# Side-chain swaps in a minibinder for a mitomycin resistance protein

The target is a bacterial mitomycin resistance protein, or possibly one domain of it. Its site combines a loop running into the start of a helix with a largely hydrophobic patch bearing neighboring tryptophans.

Target sequence: MKKATTASDAIHLEQIPNIGKSVANDLRLIGITKPIQLRGKDPLKLYQKINIVTRTHHDPCLLDTFMAAVDFMNGGRPKPWWKFTERRKGIR

Starting 91-residue binder: GPSVEELEERAAEIISRGSRFDKEELKEVLEELFRRKGVSGAFSDYLEELVEETADAVAFAEDLKAAIEYYADEIGGEVARRLARAVEAAV

A model of the two together, with the target as the first chain:
Amino acid sequence: MKKATTASDAIHLEQIPNIGKSVANDLRLIGITKPIQLRGKDPLKLYQKINIVTRTHHDPCLLDTFMAAVDFMNGGRPKPWWKFTERRKGIR
Amino acid sequence: GPSVEELEERAAEIISRGSRFDKEELKEVLEELFRRKGVSGAFSDYLEELVEETADAVAFAEDLKAAIEYYADEIGGEVARRLARAVEAAV
């Protein structure tokens, strides 16, 4: 599936940079089925919710991926998830 | 199935083929290795995207090395260093 370059081009979850089949399925488990639903969301709350729903403590890469996805849907340029690792480590 | 050590050795062997290593083969080995380490499917999604978007093994290796270094805490420092070192040697 071709990746979107802007938020307005993203119709399906897997078009969001860094989001493929696995993360898209995770998002669906917590009620996020379309990219627009990520606009304005708190990535930490999404991460916490998926951990609860799946009864799994996911590694922080998933949180970084959510940070990148929300940033993209808020109007940011495409960036790899690992650009957000240091931002995540600053969360208190 | 193969052990974590066998998967690490296979990854290093694939990378040792230099600029012509098979991105898809390495991706499959790394996906299984990271799954064994408890890494979420987000890393697998990224690897799949990286294989499709990089032009050649060198570009793939450089981006992979960066991702591995950022993920070192999650996969274990020794594993990350071995893979990053192997990638450096291949480029």

All structures and effects on binding here are computed, not measured. Every swap is in the binder, and each mutant is made from and compared with the template, the best design so far.

## D45→R and Y71→S

D45, in helix 3, hydrogen-bonds to the backbone of target G20, S22 and V23. Y71, in helix 4, hydrogen-bonds to target D59 and lies against C61 and W81. How do arginine and serine fare?

The mutant scores far below the template and cannot be docked reliably. Arginine probably cannot replace a carboxylate facing backbone amides, though serine's lost bulk may also matter.

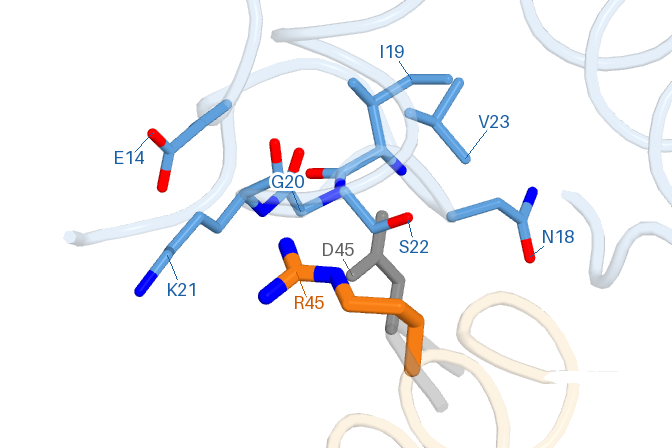
D45→R overlaid on the earlier pose, with the old side chain gray, the new one orange and target residues, including G20, S22 and V23, blue. Dashes in these pictures mark polar contacts in a single prediction; the discussion ignores those that don't recur across predictions.

## T54→V and Y71→M

Loop residue T54 has no lasting target contact, while Y71 meets target D59, C61 and W81. What follows when both lose their hydroxyls?

The pair is predicted to destabilize the complex greatly, leaving its arrangement uncertain. Either swap, or their combination, could be responsible.

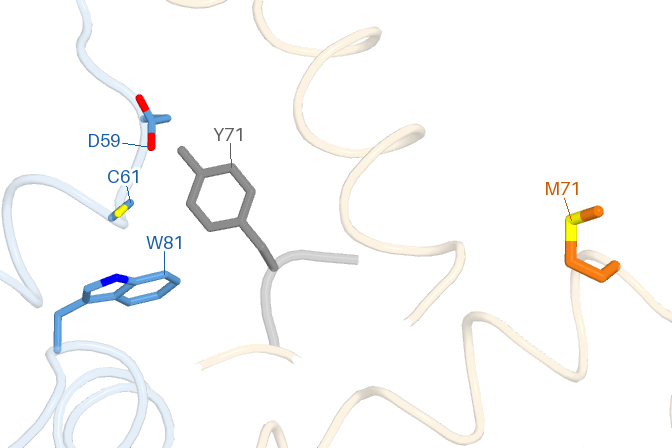
Y71→M overlaid on the earlier pose, with target D59, C61 and W81.

## V39→G and S40→T

In the loop before helix 3, V39 grazes target D59, and S40 hydrogen-bonds to it through backbone and side chain. What do glycine and threonine do here?

They are expected to hurt, and no dependable pose emerges. Added flexibility or threonine's branching may disturb the hold on target D59.

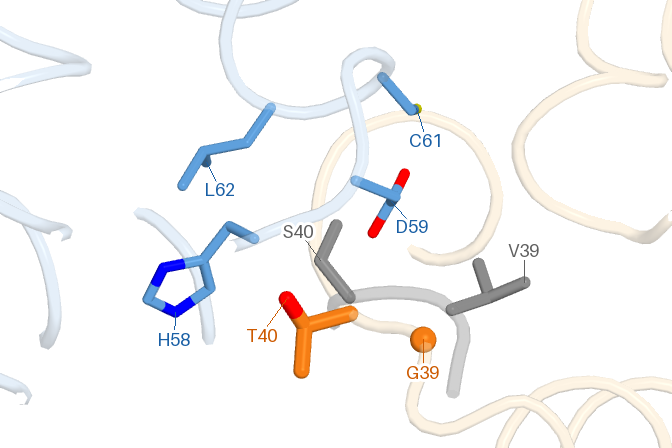
S40→T and V39→G overlaid on the earlier pose, with target H58, D59, C61 and L62.

## A66→G and A89→K

A66, in helix 4, rests against target W82, while A89, in helix 5, has no regular target partner. How does the mutant compare?

It scores above the template and replaces it. G66 only brushes target W82, binder A67 reaches target W81, and the new lysine makes no lasting contact. Binder D73 loses its salt bridge to target K89. Removing a methyl may let helix 4 settle differently, but neither swap is tested alone.

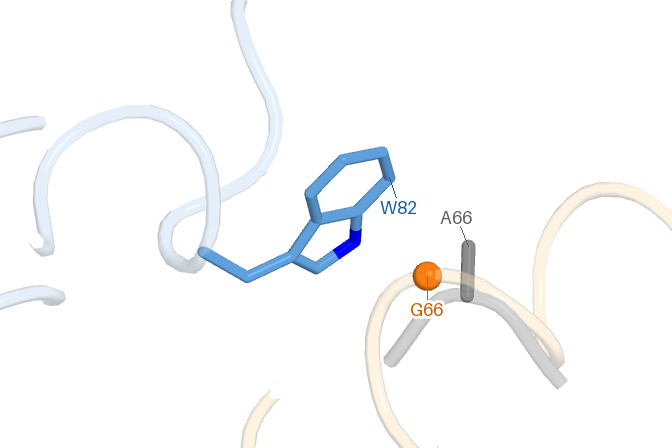
A66→G beside target W82.

## A67→M

A67, in helix 4, sits against target W81. What does a longer hydrophobic side chain do?

This swap is expected to hurt. M67 reaches both target W81 and W82, but binder Y46 loses touch with target P80. In this template, the extra bulk may shift neighboring packing.

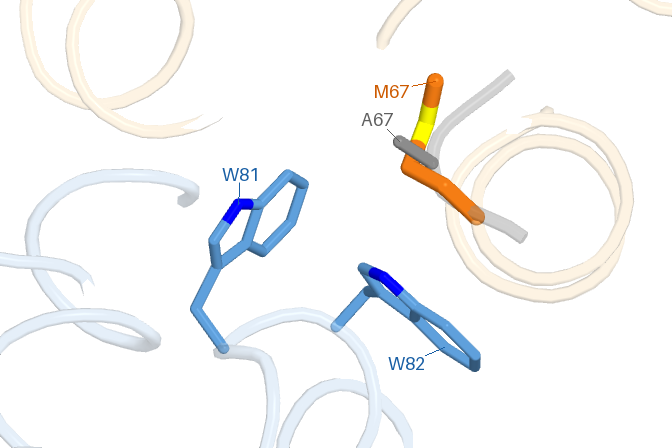
A67→M with target W81 and W82.

## G77→A and E78→D

Neither of these helix 5 residues keeps a target contact. Do conservative swaps here matter?

The mutant scores below the template. The new residues make no lasting contact either, so the interface does not explain the drop.

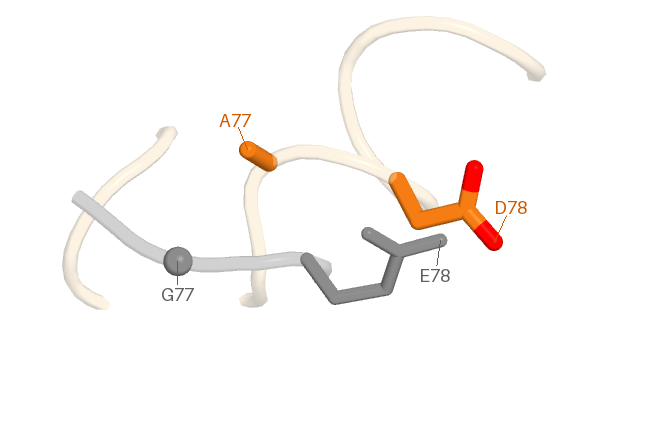
G77→A and E78→D, with no target residue near enough to draw.

## G41→H and Y70→D

G41, in helix 3, skims target S22. Y70, in helix 4, lies against target C61, W81 and W82 and hydrogen-bonds to the C61 backbone. How are histidine and aspartate received?

They are predicted to destabilize the complex severely, and the binder's placement becomes unreliable. A charge beside the tryptophans may be costly, as may bulk at 41.

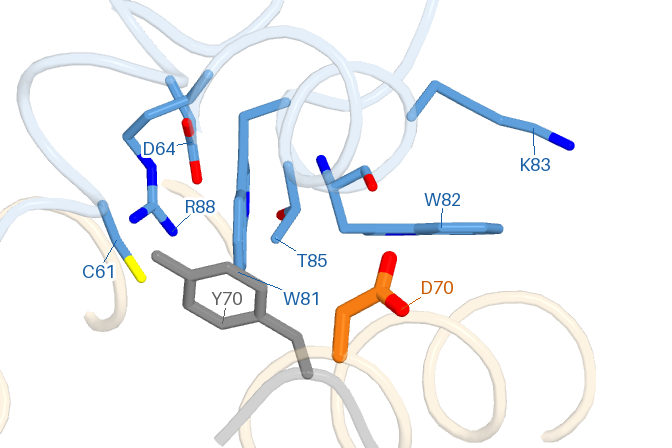
Y70→D with target residues including C61, W81, W82 and T85.

## A42→L and Y70→H

A42, in helix 3, nestles against target C61 and L62, while Y70 spans target C61, W81 and W82. What comes of enlarging one and shrinking the other?

The result scores far below the template, without a trustworthy pose. Leucine may overfill alanine's space, though histidine could share the blame.

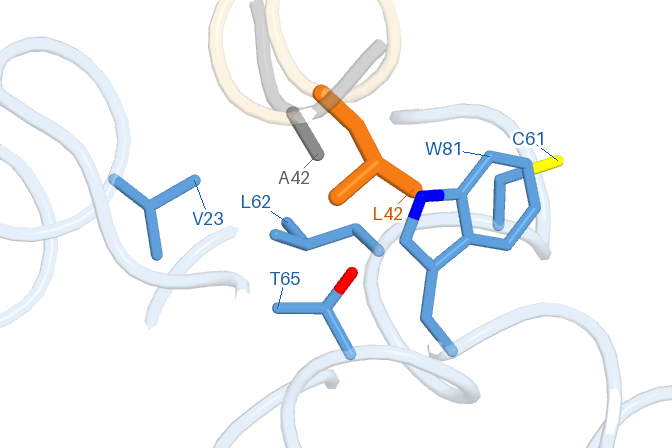
A42→L with target V23, C61, L62, T65 and W81.

## D63→Q and Y70→A

D63, in helix 4, just reaches target W82, and Y70 covers target C61, W81 and W82. What happens without that charge and that ring?

The pair is predicted to stabilize the complex and becomes the template. Q63 makes a backbone hydrogen bond with target W82, A70 fits against target W81 and T85, and binder D73 regains its salt bridge to target K89. A small nonpolar residue at 70 may seat the helix better, though Q63 could also contribute.

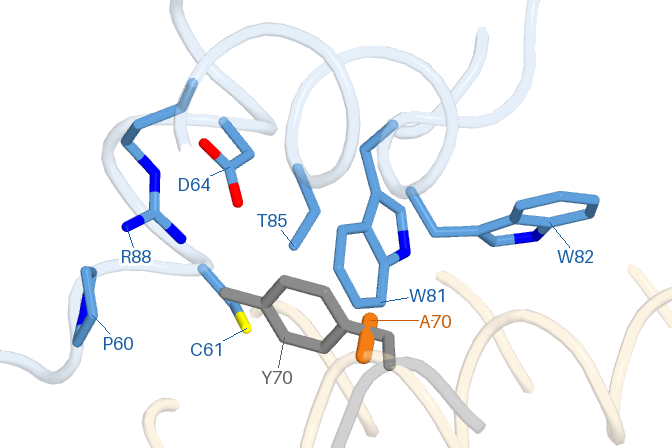
Y70→A with target residues including C61, W81, W82 and T85.

## D45→F and Y46→S

D45 hydrogen-bonds to the target backbone from G20 to V23. Its neighbor Y46 lies against target P80, W81 and W82, hydrogen-bonding to W82. Can the aromatic and polar roles trade places?

The exchange is expected to hurt badly, and the docking is uncertain. Phenylalanine cannot supply aspartate's hydrogen bonds, nor serine cover the tryptophans; either loss might suffice.

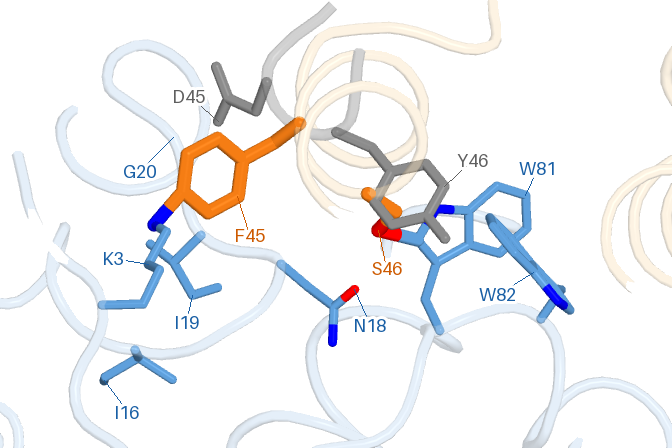
D45→F and Y46→S with target residues including N18, G20, W81 and W82.

## S40→T

S40 hydrogen-bonds to target D59. What does one added methyl do by itself?

The mutant scores far below the template and yields no reliable pose. Since threonine keeps the hydroxyl, its branching probably conflicts with the loop's fit against target D59.

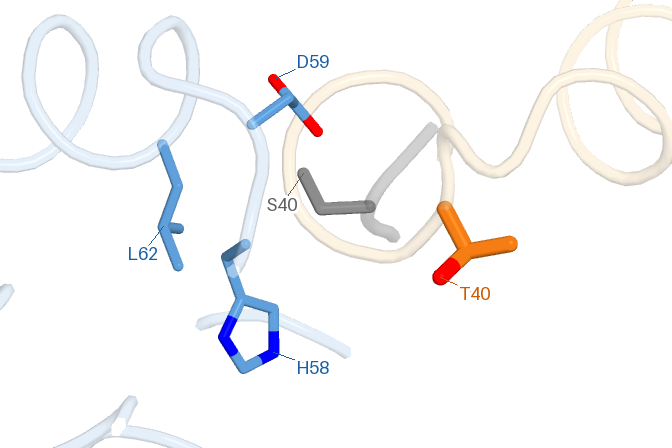
S40→T overlaid on the earlier pose, with target H58, D59 and L62.

## Y71→M

Y71 now contacts target C61 and W81 without its original hydrogen bond to D59. How does methionine do alone?

It is expected to help, and this mutant becomes the template. M71 keeps both partners, perhaps fitting them better through its flexibility. The earlier drop may therefore reflect T54→V or the different template.

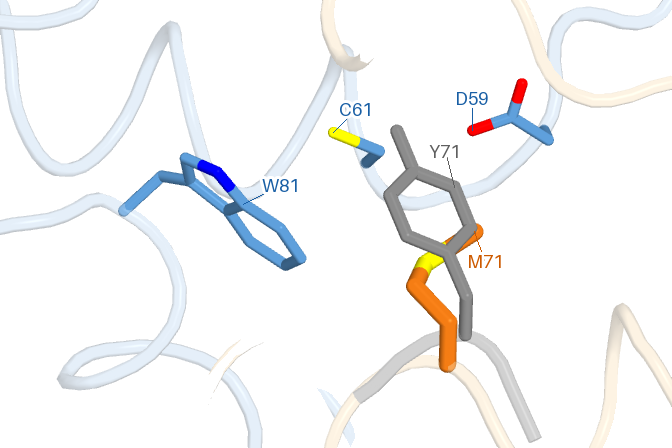
Y71→M with target D59, C61 and W81.

## V39→K and S40→N

V39 now leans on target D59, and S40 hydrogen-bonds to it. How do lysine and asparagine suit this acidic partner?

They are predicted to destabilize the complex. K39 hardly reaches target D59, and N40 keeps a side-chain hydrogen bond but loses the backbone one. Binder F43 leaves target W81 and binder M71 leaves target C61, suggesting a wider shift.

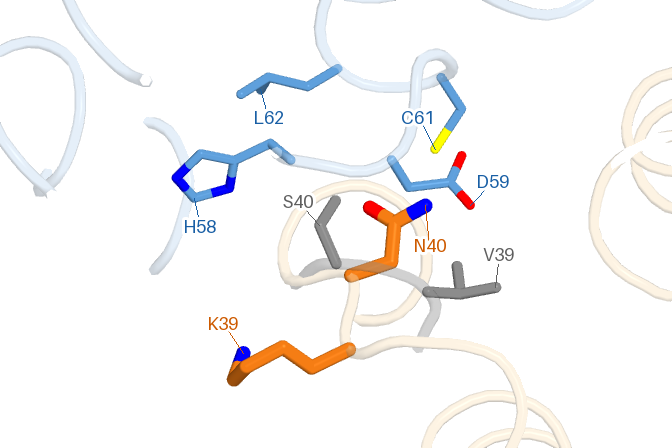
S40→N and V39→K with target H58, D59, C61 and L62.

## Q63→S and A70→S

Q63 now only grazes target P80 and W82, while A70 touches target W81, W82 and T85. What does serine at each position bring?

The mutant scores below the template. S63 skims target W82, and S70 keeps alanine's partners while adding a hydrogen bond to target T85. That bond may not repay the cost of burying a hydroxyl, and serine is also a weaker helix former.

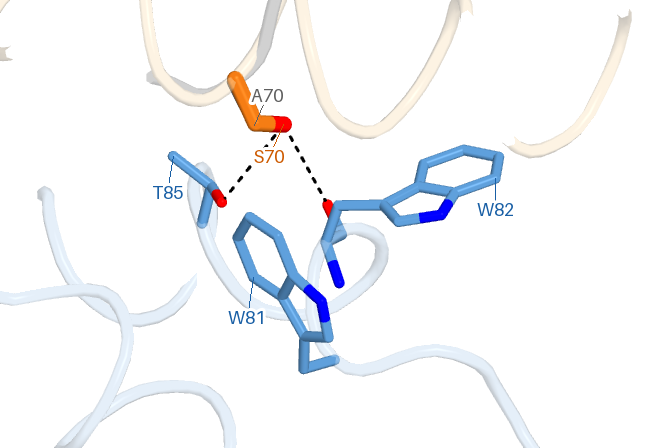
A70→S with target W81, W82 and T85.

## F43→P and A67→M

F43, early in helix 3, contacts target W81, and A67 now touches target W81 and W82. How do proline and methionine work together?

They are predicted to stabilize the complex, and both enter the template. P43 meets target C61 and W81, while M67 lies across the tryptophans. Binder A42 trades target C61 for T65, binder E74 gains target C61, and binder A70 leaves target W81.

Proline is often tolerated in a helix's first turn, and its compact ring may leave room for methionine. The swaps adopted since A67→M was tried alone could also explain the reversal.

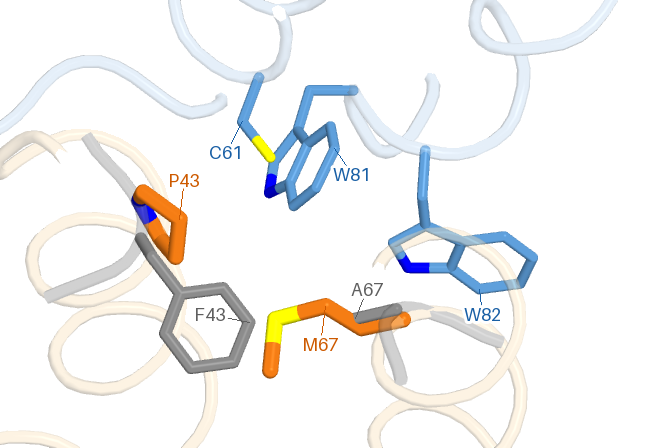
A67→M and F43→P with target C61, W81 and W82.

## P43→W and E74→Q

P43 sits against target C61 and W81, and E74, in helix 4, against target P60 and C61. What do a larger ring and a neutral amide do?

They are expected to hurt considerably. W43 scarcely meets target W81, Q74 moves to target D59, and binder M71 loses target C61. Packing around that cysteine seems disrupted, though the swaps' shares are unknown.

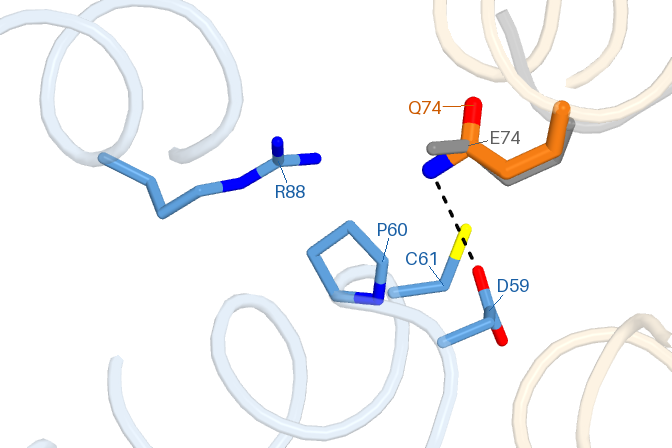
E74→Q with target D59, P60, C61 and R88.

## D73→E

D73, in helix 4, forms a salt bridge with target K89. Does a longer acid change anything?

The mutant scores about level with the template, which stays. E73 makes only glancing contact with target K89, suggesting that the bridge contributes little.

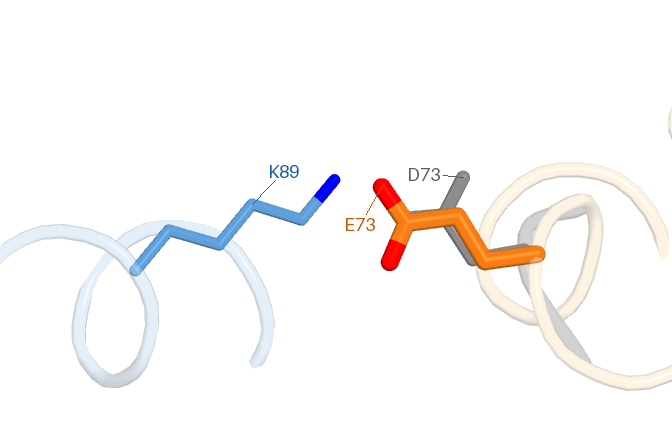
D73→E beside target K89.

## G41→R and A42→V

G41 brushes target S22 and V23, while A42 rests on target L62 and T65. What is the effect of enlarging both?

The pair is predicted to destabilize the complex sharply. R41 lies against target S22, and V42 adds target C61 and W81 to its partners. However, binder P43 loses both of those, and binder M71 loses target C61. The bulk probably props the binder away from the patch.

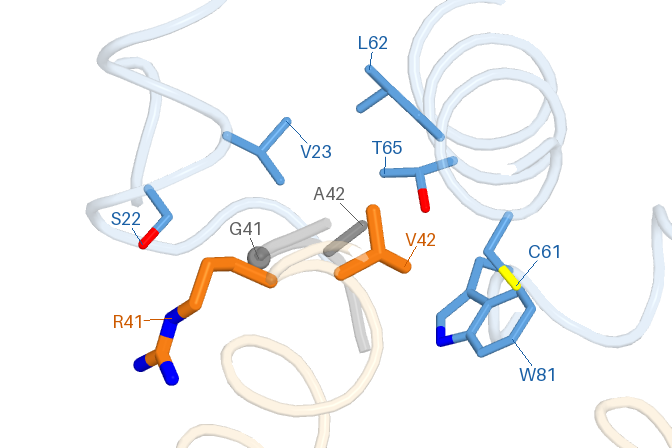
A42→V and G41→R with target S22, V23, C61, L62, T65 and W81.

## P43→L

P43 contacts target C61 and W81. How does leucine, also nonpolar, compare?

It scores far below the template. L43 holds no lasting target contact, and binder A42 loses target T65. Proline's shape or backbone constraint seems to matter more here than hydrophobicity.

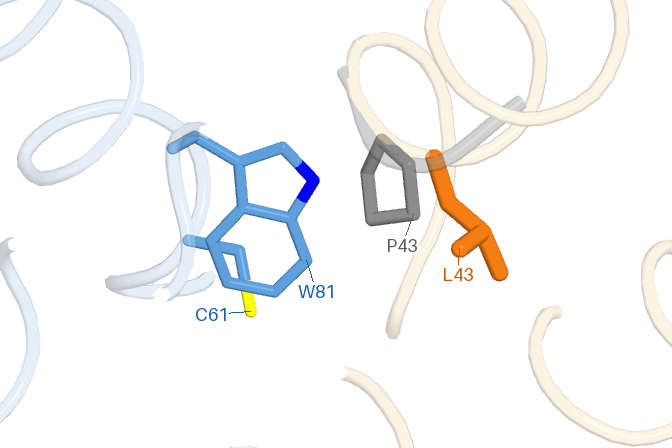
P43→L with target C61 and W81.

## The best design

The best design carries F43→P, D63→Q, A66→G, A67→M, Y70→A, Y71→M and A89→K. It scores far above the starting binder, and its interface is predicted with confidence.

Its sequence: GPSVEELEERAAEIISRGSRFDKEELKEVLEELFRRKGVSGAPSDYLEELVEETADAVAFAEQLKGMIEAMADEIGGEVARRLARAVEKAV

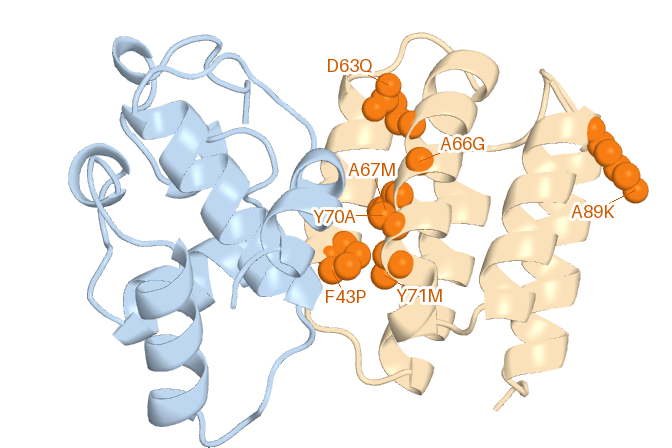
The whole final complex, with the target pale blue, the binder pale orange and side chains that differ from the start as orange spheres.

## What this target wants

The predictions favor keeping the polar anchors: binder S40 at target D59, and binder D45 at the backbone of target G20, S22 and V23, where amides at a helix start suit a carboxylate. Binder Y46 covers target P80, W81 and W82. Binder E49 pairs with target K3 and hydrogen-bonds to the N18 backbone, though it is never varied.

Around target C61, L62 and the tryptophans, the predictions favor nonpolar side chains that fit together: alanine at binder 42 and 70, proline at 43, and methionine at 71 and, in this setting, 67. Binder E74 borders target P60 and C61, while the salt bridge from binder D73 appears optional.

They disfavor threonine at binder 40 and leucine at 43. Paired swaps also caution against bulk at 41 and 42, polar replacements at 70, and losing D45 or Y46. An added contact is not expected to help if it displaces its neighbors.